Q: What surface does this 79-residue minibinder cover on its target, the ricin B-type lectin domain of calcium up-regulated protein E from Dictyostelium discoideum?

Target sequence: KPKYSFAAKSLFKGSNNITPYYLSTSNTFQCVASESIQTWLLSDDGHIFTSSGNFVLDVSSGGYFVELVQLNSNSKTQIWTIDTTNNKIQNQGNGKYLDIDNLNIYVAPLNGNATQQWTTF

Starting binder sequence: MNLEKKFLKAGLSKESAEKYGKILAEFLEETGFNPEVTLDEFVEFVQKEVPEEEIEKDIKGIMHAFNAAKKELKALKAQ

Here is the predicted structure of the unmutated complex.
């Protein structure tokens, strides 16, 4: 399966802050922003799997945060649209966009801010 | 620890900071001041009393204040 990585554009500043931050994991259940690159497996139906294939990206039960859970094919919050034209990652279950604040990963309504910009590569 | 101040420092209005500070105090008491409480658990607790529209507007301030409070709680328990 193809492997992908997602770099947060909001954490780049010209030459004086050149370290990219990536969508990454700190353990099997937590998604974080990190300088360590992480690969993800994208399925044709919009799931974003960990590189092991064992867990998927989901929105937390409160609707604000992002976590890693076992695949549930009935869950719409486990389905994401990766828009490489506009550099957005949108949750299909709640319509919110992957966002970052002080290295915390969360989801928010579309707001036009650089914090919702993600380069897919 | 001064919980209202953490929300003020996070940029929330005096009115909101007073409200969230009280809710956070209540949450910490109900969880036994467990340093392993999470943002998601706290936000779900807030959702019991605060409309979603207000939480969406305040969510960054809530994240900042909670993280500051959790850091202090861990420091107090660590010795």
């Amino acid at each position: 399966k193809p492997k992908y990585s997602f770099a947060a554009k909001s954490l780049f500043k010209g030459s004086n802050n050149i370290t990219p931050y990536y969508l990454s994991t700190s353990n099997t259940f937590q998604c974080v922003a990190s300088e360590s690159i992480q690969t993800w497996l994208l399925s044709d139906d919009g799931h974003i799997f960990t590189s092991s294939g064992n867990f998927v990206l989901d929105v937390s039960s409160g609707g604000y945060f992002v976590e890693l859970v076992q695949l549930n094919s009935n869950s719409k919050t486990q389905i994401w649209t990766i828009d490489t034209t506009n550099n957005k990652i949108q949750n299909q279950g709640n319509g919110k966009y992957l966002d970052i604040d002080n290295l915390n990963i969360y989801v928010a309504p579309l707001n036009g801010n650089a914090t919702q910009q993600w380069t897919t590569f | 620890m001064n919980l209202e101040k953490k929300f003020l420092k996070a940029g929330l209005s005096k009115e909101s900071a007073e409200k969230y500070g009280k809710i956070l105090a209540e949450f910490l008491e109900e969880t036994g001041f467990n340093p392993e409480v999470t943002l998601d658990e706290f936000v779900e607790f807030v959702q019991k009393e605060v409309p979603e529209e207000e939480i969406e507007k305040d969510i960054k301030g809530i994240m900042h204040a909670f993280n500051a409070a959790k850091k202090e709680l861990k420091a107090l328990k660590a010795q």

A: Its third and fourth helices cover a target loop running from S60 to F65, along with the target's strand residues K96, D101, N104 and Y106 and loop residues N102 and P109. The patch mixes aromatic rings with small polar residues, glycines and charges. All structures and outcomes here are computed rather than measured, so read every effect on binding as a prediction.

Q: Compare each round with the parent sequence, meaning the best design so far. Suppose M63I is introduced into the binder. What happens to binding?

A: It is predicted to weaken greatly. M63, on helix 4, rests against the target's F65, D101 and Y106, and with isoleucine the binder has no reliable placement. A shorter, branched side chain may be unable to span those residues as flexible methionine does.

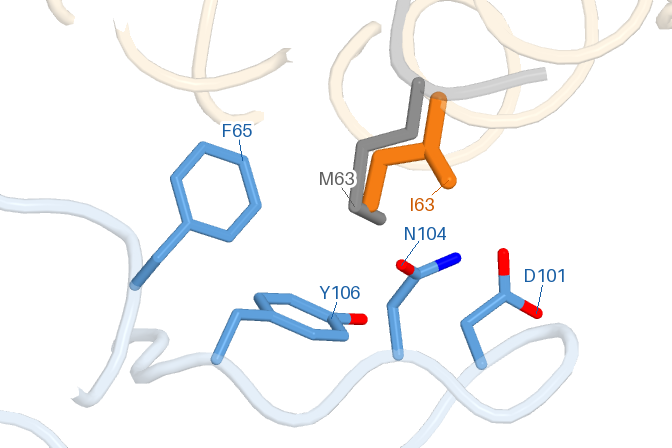
M63I is shown near target F65, D101 and Y106, with the old side chain gray, the new one orange and target residues blue. The close-ups each come from a single predicted structure, whose polar contacts are dashed; the text counts only contacts that most of the models share.

Q: Is E44Y tolerated without loss of affinity?

A: No, predicted affinity falls. On helix 3, E44 hydrogen-bonds to target S61 and to the backbone of G62, which it also lies against. Tyrosine only grazes G62, so the lost hydrogen bonds are a likely cause.

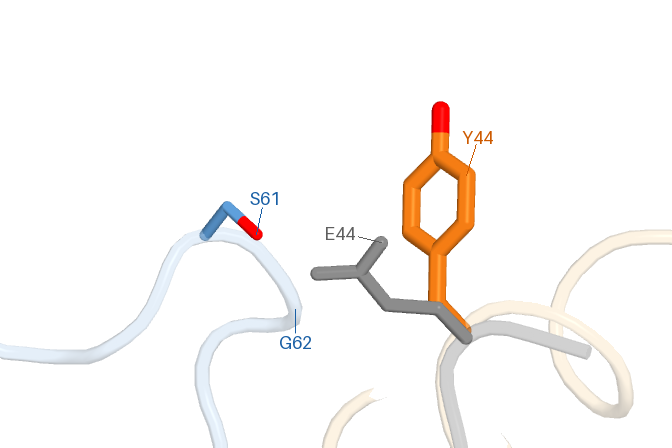
E44Y is shown beside target S61 and G62.

Q: Is E56S favourable or unfavourable for binding?

A: Unfavourable, by prediction. E56, on helix 4, lies against target Y64 and forms a salt bridge with target K96. Serine makes only a backbone hydrogen bond to Y64. Binder D40 gains a hydrogen bond to the target's G62 backbone and binder E52 pairs with K96, but these apparently do not make up for the missing acid.

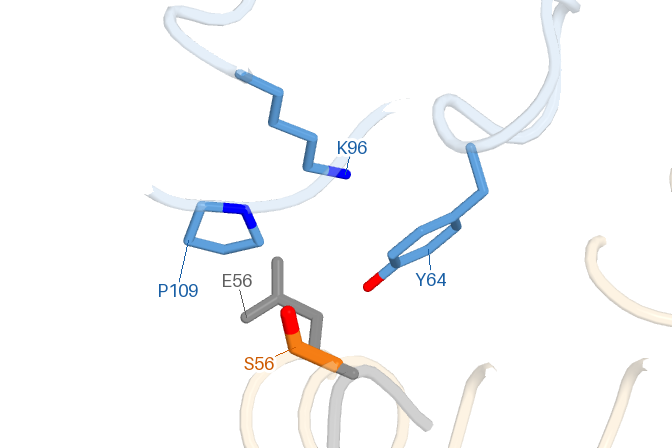
E56S is shown with target Y64, K96 and P109.

Q: Is it true that E56W leaves binding unaffected?

A: No, modelled binding drops sharply, and no dependable complex emerges. Tryptophan cannot replace the salt bridge to target K96, and its large ring may crowd the space beside target Y64.

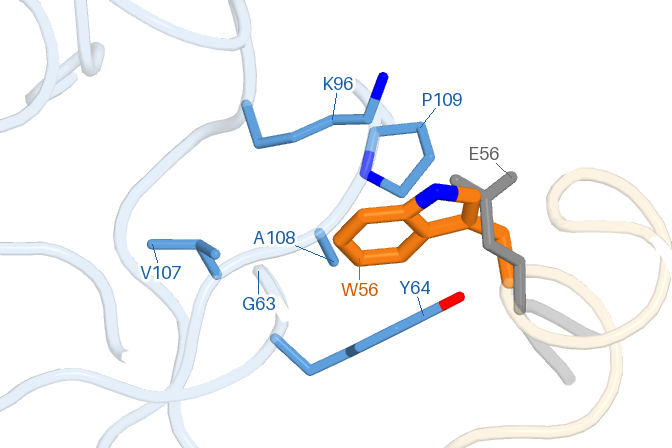
E56W is shown among target residues including Y64, K96 and P109.

Q: Suppose the binder carries M63K. What happens then?

A: Binding probably becomes much weaker, and the binder's position is uncertain. Lysine is long and flexible like methionine, but it brings a charge between the target's F65 and Y106 rings. Shielding that charge from water may cost more than nearby target D101 can repay.

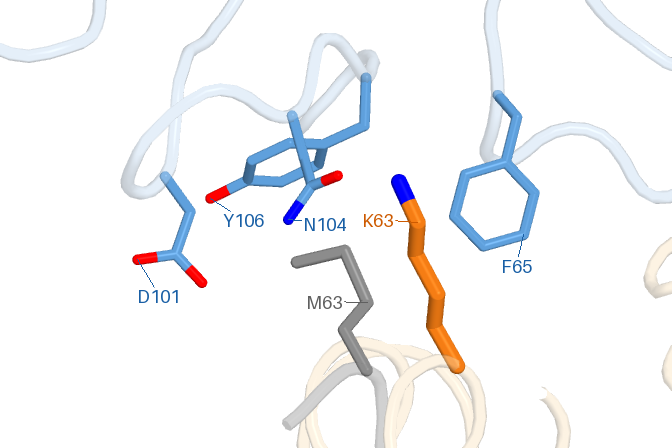
M63K is shown with target F65, D101, N104 and Y106.

Q: Can the binder take I55R without losing affinity?

A: No, a large loss is predicted. I55, on helix 4, is one of several binder residues nestled around target Y64. The arginine variant cannot be placed with confidence, which suggests that this ring needs a compact, nonpolar neighbour here.

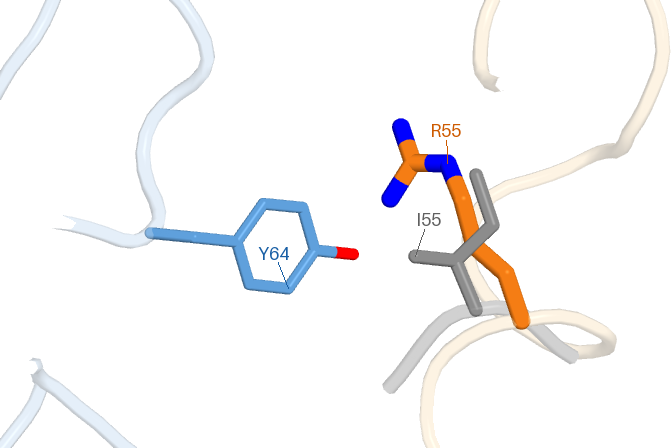
I55R is shown by target Y64, with the variant laid onto the parent's pose.

Q: Does E52Y count as favourable or unfavourable?

A: Strongly unfavourable in the prediction. E52, on helix 4, touches target Y64 and hydrogen-bonds to it. Tyrosine removes a negative charge and adds bulk, but without a trustworthy bound structure it is unclear which matters more.

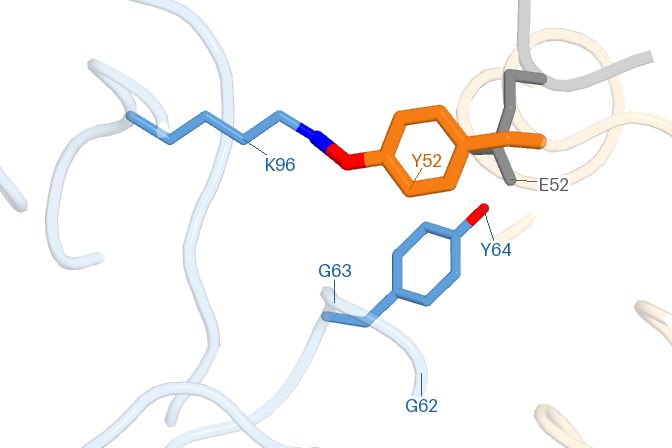
E52Y is shown near target G62, G63, Y64 and K96.

Q: Would binding stay the same with E56R?

A: No, it is expected to fall steeply, and no clear binding arrangement appears. Arginine puts a positive charge where glutamate pairs with target K96, plausibly turning attraction into repulsion.

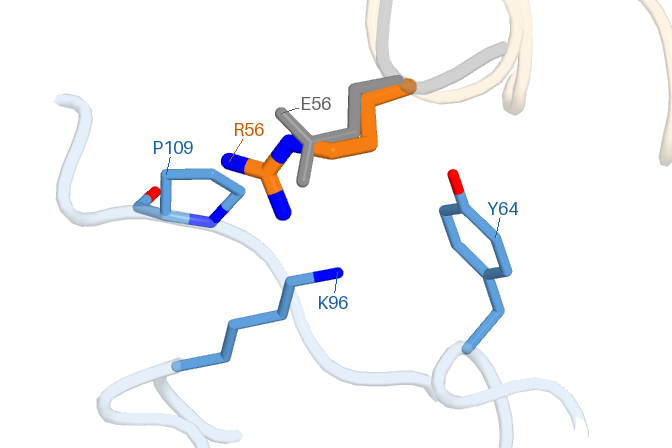
E56R is shown with target Y64, K96 and P109, with the variant laid onto the parent's pose.

Q: Suppose V43N is introduced. How does binding respond?

A: It likely weakens a great deal, with the binder's placement left in doubt. V43, on helix 3, sits against both Y64 and F65 of the target. Asparagine is similar in size, but its polar amide probably lacks good hydrogen-bond partners against those rings.

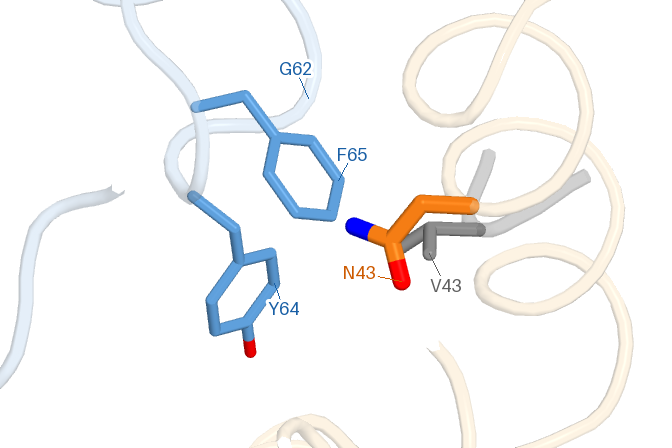
V43N is shown beside target G62, Y64 and F65.

Q: Is M63A tolerated with affinity intact?

A: No, computed affinity falls heavily, and the complex is poorly defined. Alanine's single methyl group presumably leaves a gap where methionine reaches target F65, D101 and Y106.

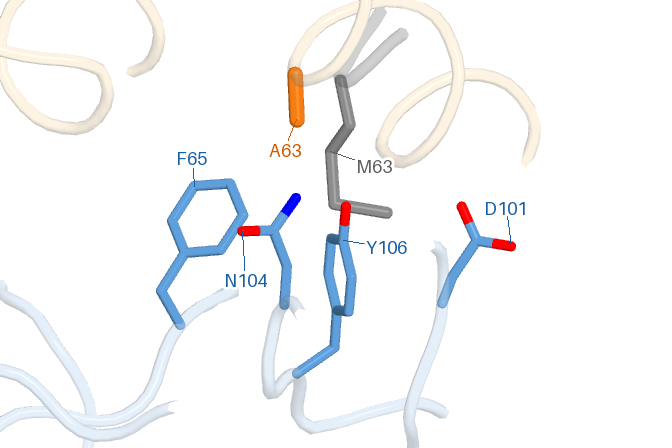
M63A is shown with target F65, D101, N104 and Y106.

Q: Would you call E56D favourable or unfavourable?

A: Favourable: predicted binding improves, and E56D enters the parent sequence. Aspartate keeps the salt bridge to target K96 and the contact with Y64, while adding a hydrogen bond to Y64 and a contact with target P109. Binder E52 trades a hydrogen bond to Y64 for a salt bridge with K96, and binder I59 and K60 now reach target Y106. An acid shorter by one carbon may let helix 4 settle closer while preserving the charge pair.

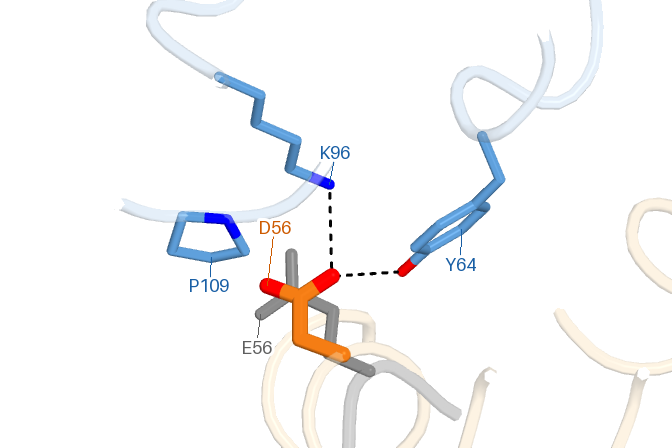
E56D is shown with target Y64, K96 and P109.

Q: Is it true that M63V leaves this parent's binding unaffected?

A: No, a large drop is predicted. Valine still touches target D101 and Y106 but misses F65. Elsewhere, binder L39 meets target N104, and binder K60 and N67 gain hydrogen bonds to target T115 and D101, respectively. However, binder D40 and E44 lose their bonds to target S60 and S61, and binder E52 loses a backbone bond to target Y64. Methionine's reach may help keep the binder seated on that loop.

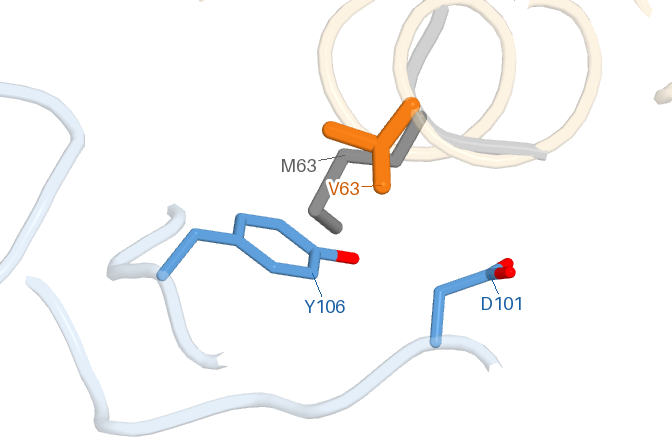
M63V is shown near target D101 and Y106, with the old binder laid onto the new pose.

Q: Suppose D56T goes into the binder. What follows for binding?

A: It probably weakens greatly. Threonine retains a hydrogen bond to target Y64 and contact with P109, but loses the packing against Y64 and the salt bridge to target K96. Binder E52 regains a hydrogen bond to Y64. As with serine, a hydroxyl seems a poor substitute for the negative charge.

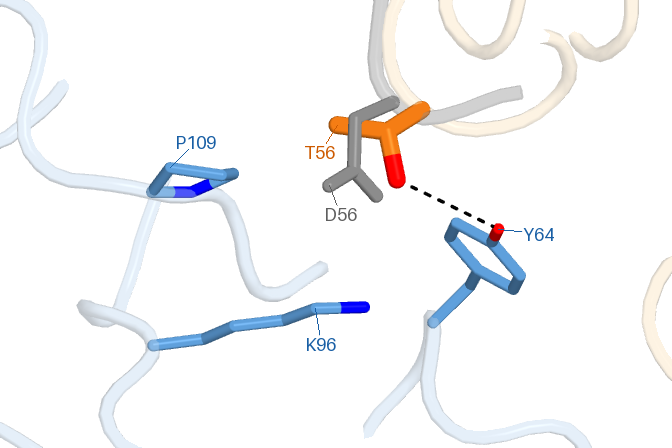
D56T is shown with target Y64, K96 and P109.

Q: Is K60L tolerated at no cost in affinity?

A: No, modelled affinity declines. Leucine touches target D101 and Y106 from helix 4, just as lysine does, but other contacts shift. Binder D40 and V43 leave target F65 and meet S61 and G62, respectively, while binder M63 loses target Y106. Poorer packing on the rings may be responsible, as may removing a positive charge near D101.

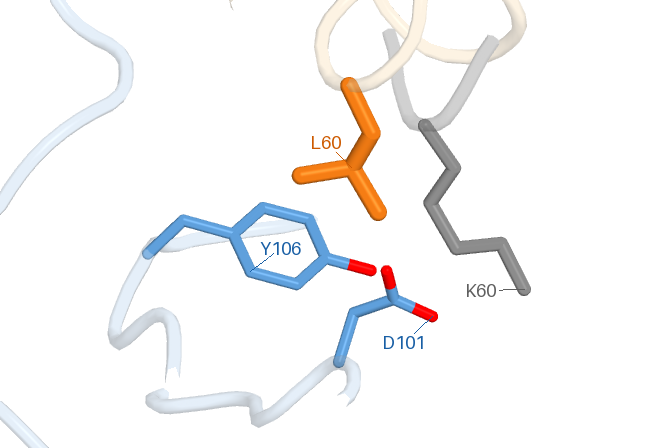
K60L is shown beside target D101 and Y106.

Q: Is E44K a favourable or an unfavourable change?

A: It is predicted to be favourable, and it joins E56D in the parent sequence. Both the parent's glutamate and the new lysine hydrogen-bond to target S61 and lie against S61 and G62, so the contacts do not explain the gain.

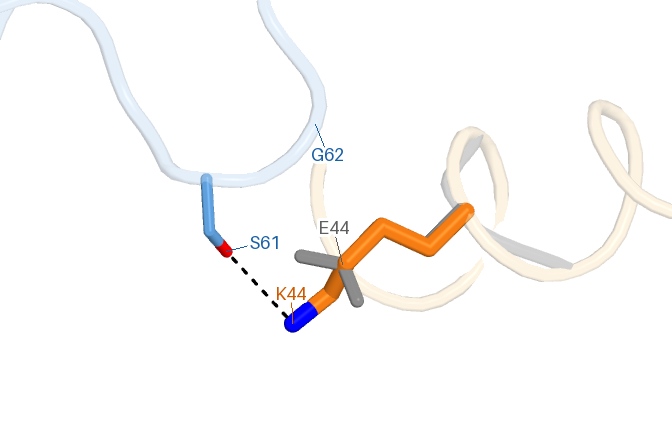
E44K is shown beside target S61 and G62.

Q: Is binding unaffected by K60R?

A: Yes, predicted binding is essentially the same, and the parent sequence keeps K60. Arginine meets target D101 and Y106 as lysine does, suggesting that either long, positive side chain suits this spot.

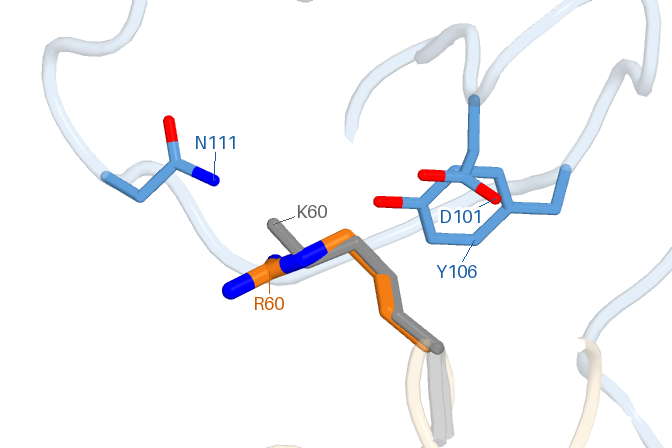
K60R is shown with target D101, Y106 and N111.

Q: Suppose D40Y is introduced. What becomes of binding?

A: It is expected to be much weaker. In the parent, D40 on helix 3 hydrogen-bonds to the target's S60, S61 and G62 backbone, and touches S60 and F65. Tyrosine keeps that packing but bonds only to S61. Binder Q47 gains contact with target G62 and Y64, while binder K44 loses its packing against S61 and G62, and binder M63 loses F65. The bulky ring probably disturbs a close polar fit with the loop.

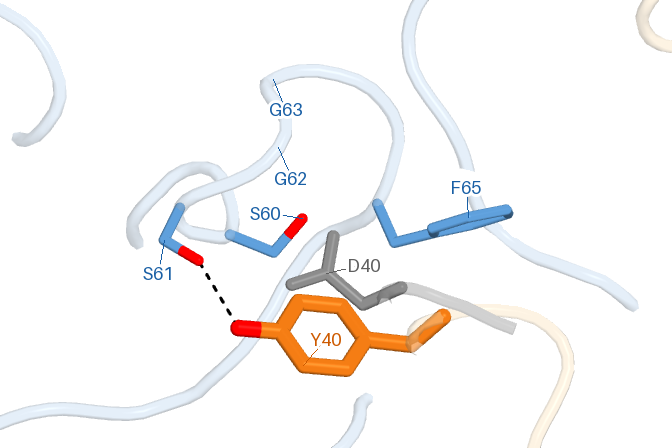
D40Y is shown among target residues including S60, S61, G62 and F65.

Q: Which design ranks highest overall?

A: The one carrying E56D and E44K. Its predicted binding is far better than that of the starting sequence, and its interface is modelled with confidence.

Final binder sequence: MNLEKKFLKAGLSKESAEKYGKILAEFLEETGFNPEVTLDEFVKFVQKEVPEEEIDKDIKGIMHAFNAAKKELKALKAQ

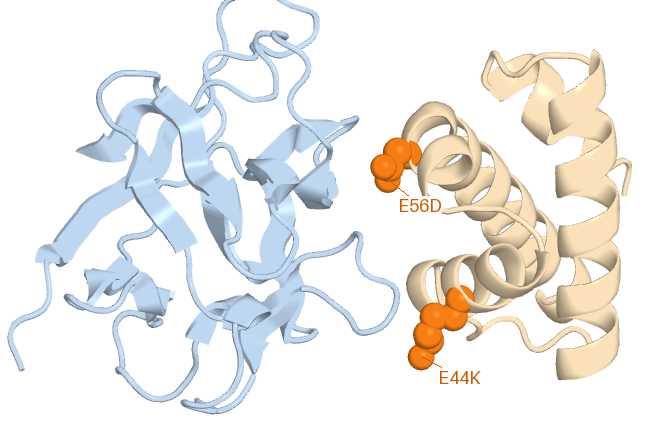
The whole final complex is shown with the target pale blue, the binder pale orange and the side chains from E44K and E56D as orange spheres.

Q: What does this target want from a binder?

A: The predictions favour nonpolar side chains over the target's Y64, F65 and Y106, supplied by binder L39, V43, I55, I59 and M63. Methionine at 63 stands well above isoleucine, valine, alanine and lysine. The roles of L39 and I59 rest on contacts alone, since neither is varied.

Around that core, they favour short acids at binder positions 40 and 56, one bonding to the target's serine and glycine loop, the other engaging target Y64 and K96. They also prefer glutamate to tyrosine at 52, lysine to glutamate or tyrosine at 44, and lysine or arginine to leucine at 60. Binder Q47 bonds to the target's G62 backbone and binder H64 to target D101 and N102, though no round tests either.

The predictions argue against polar or charged residues in the nonpolar core, removing the negative charge at binder position 56, and placing bulky aromatic rings at binder positions 40, 44, 52 or 56.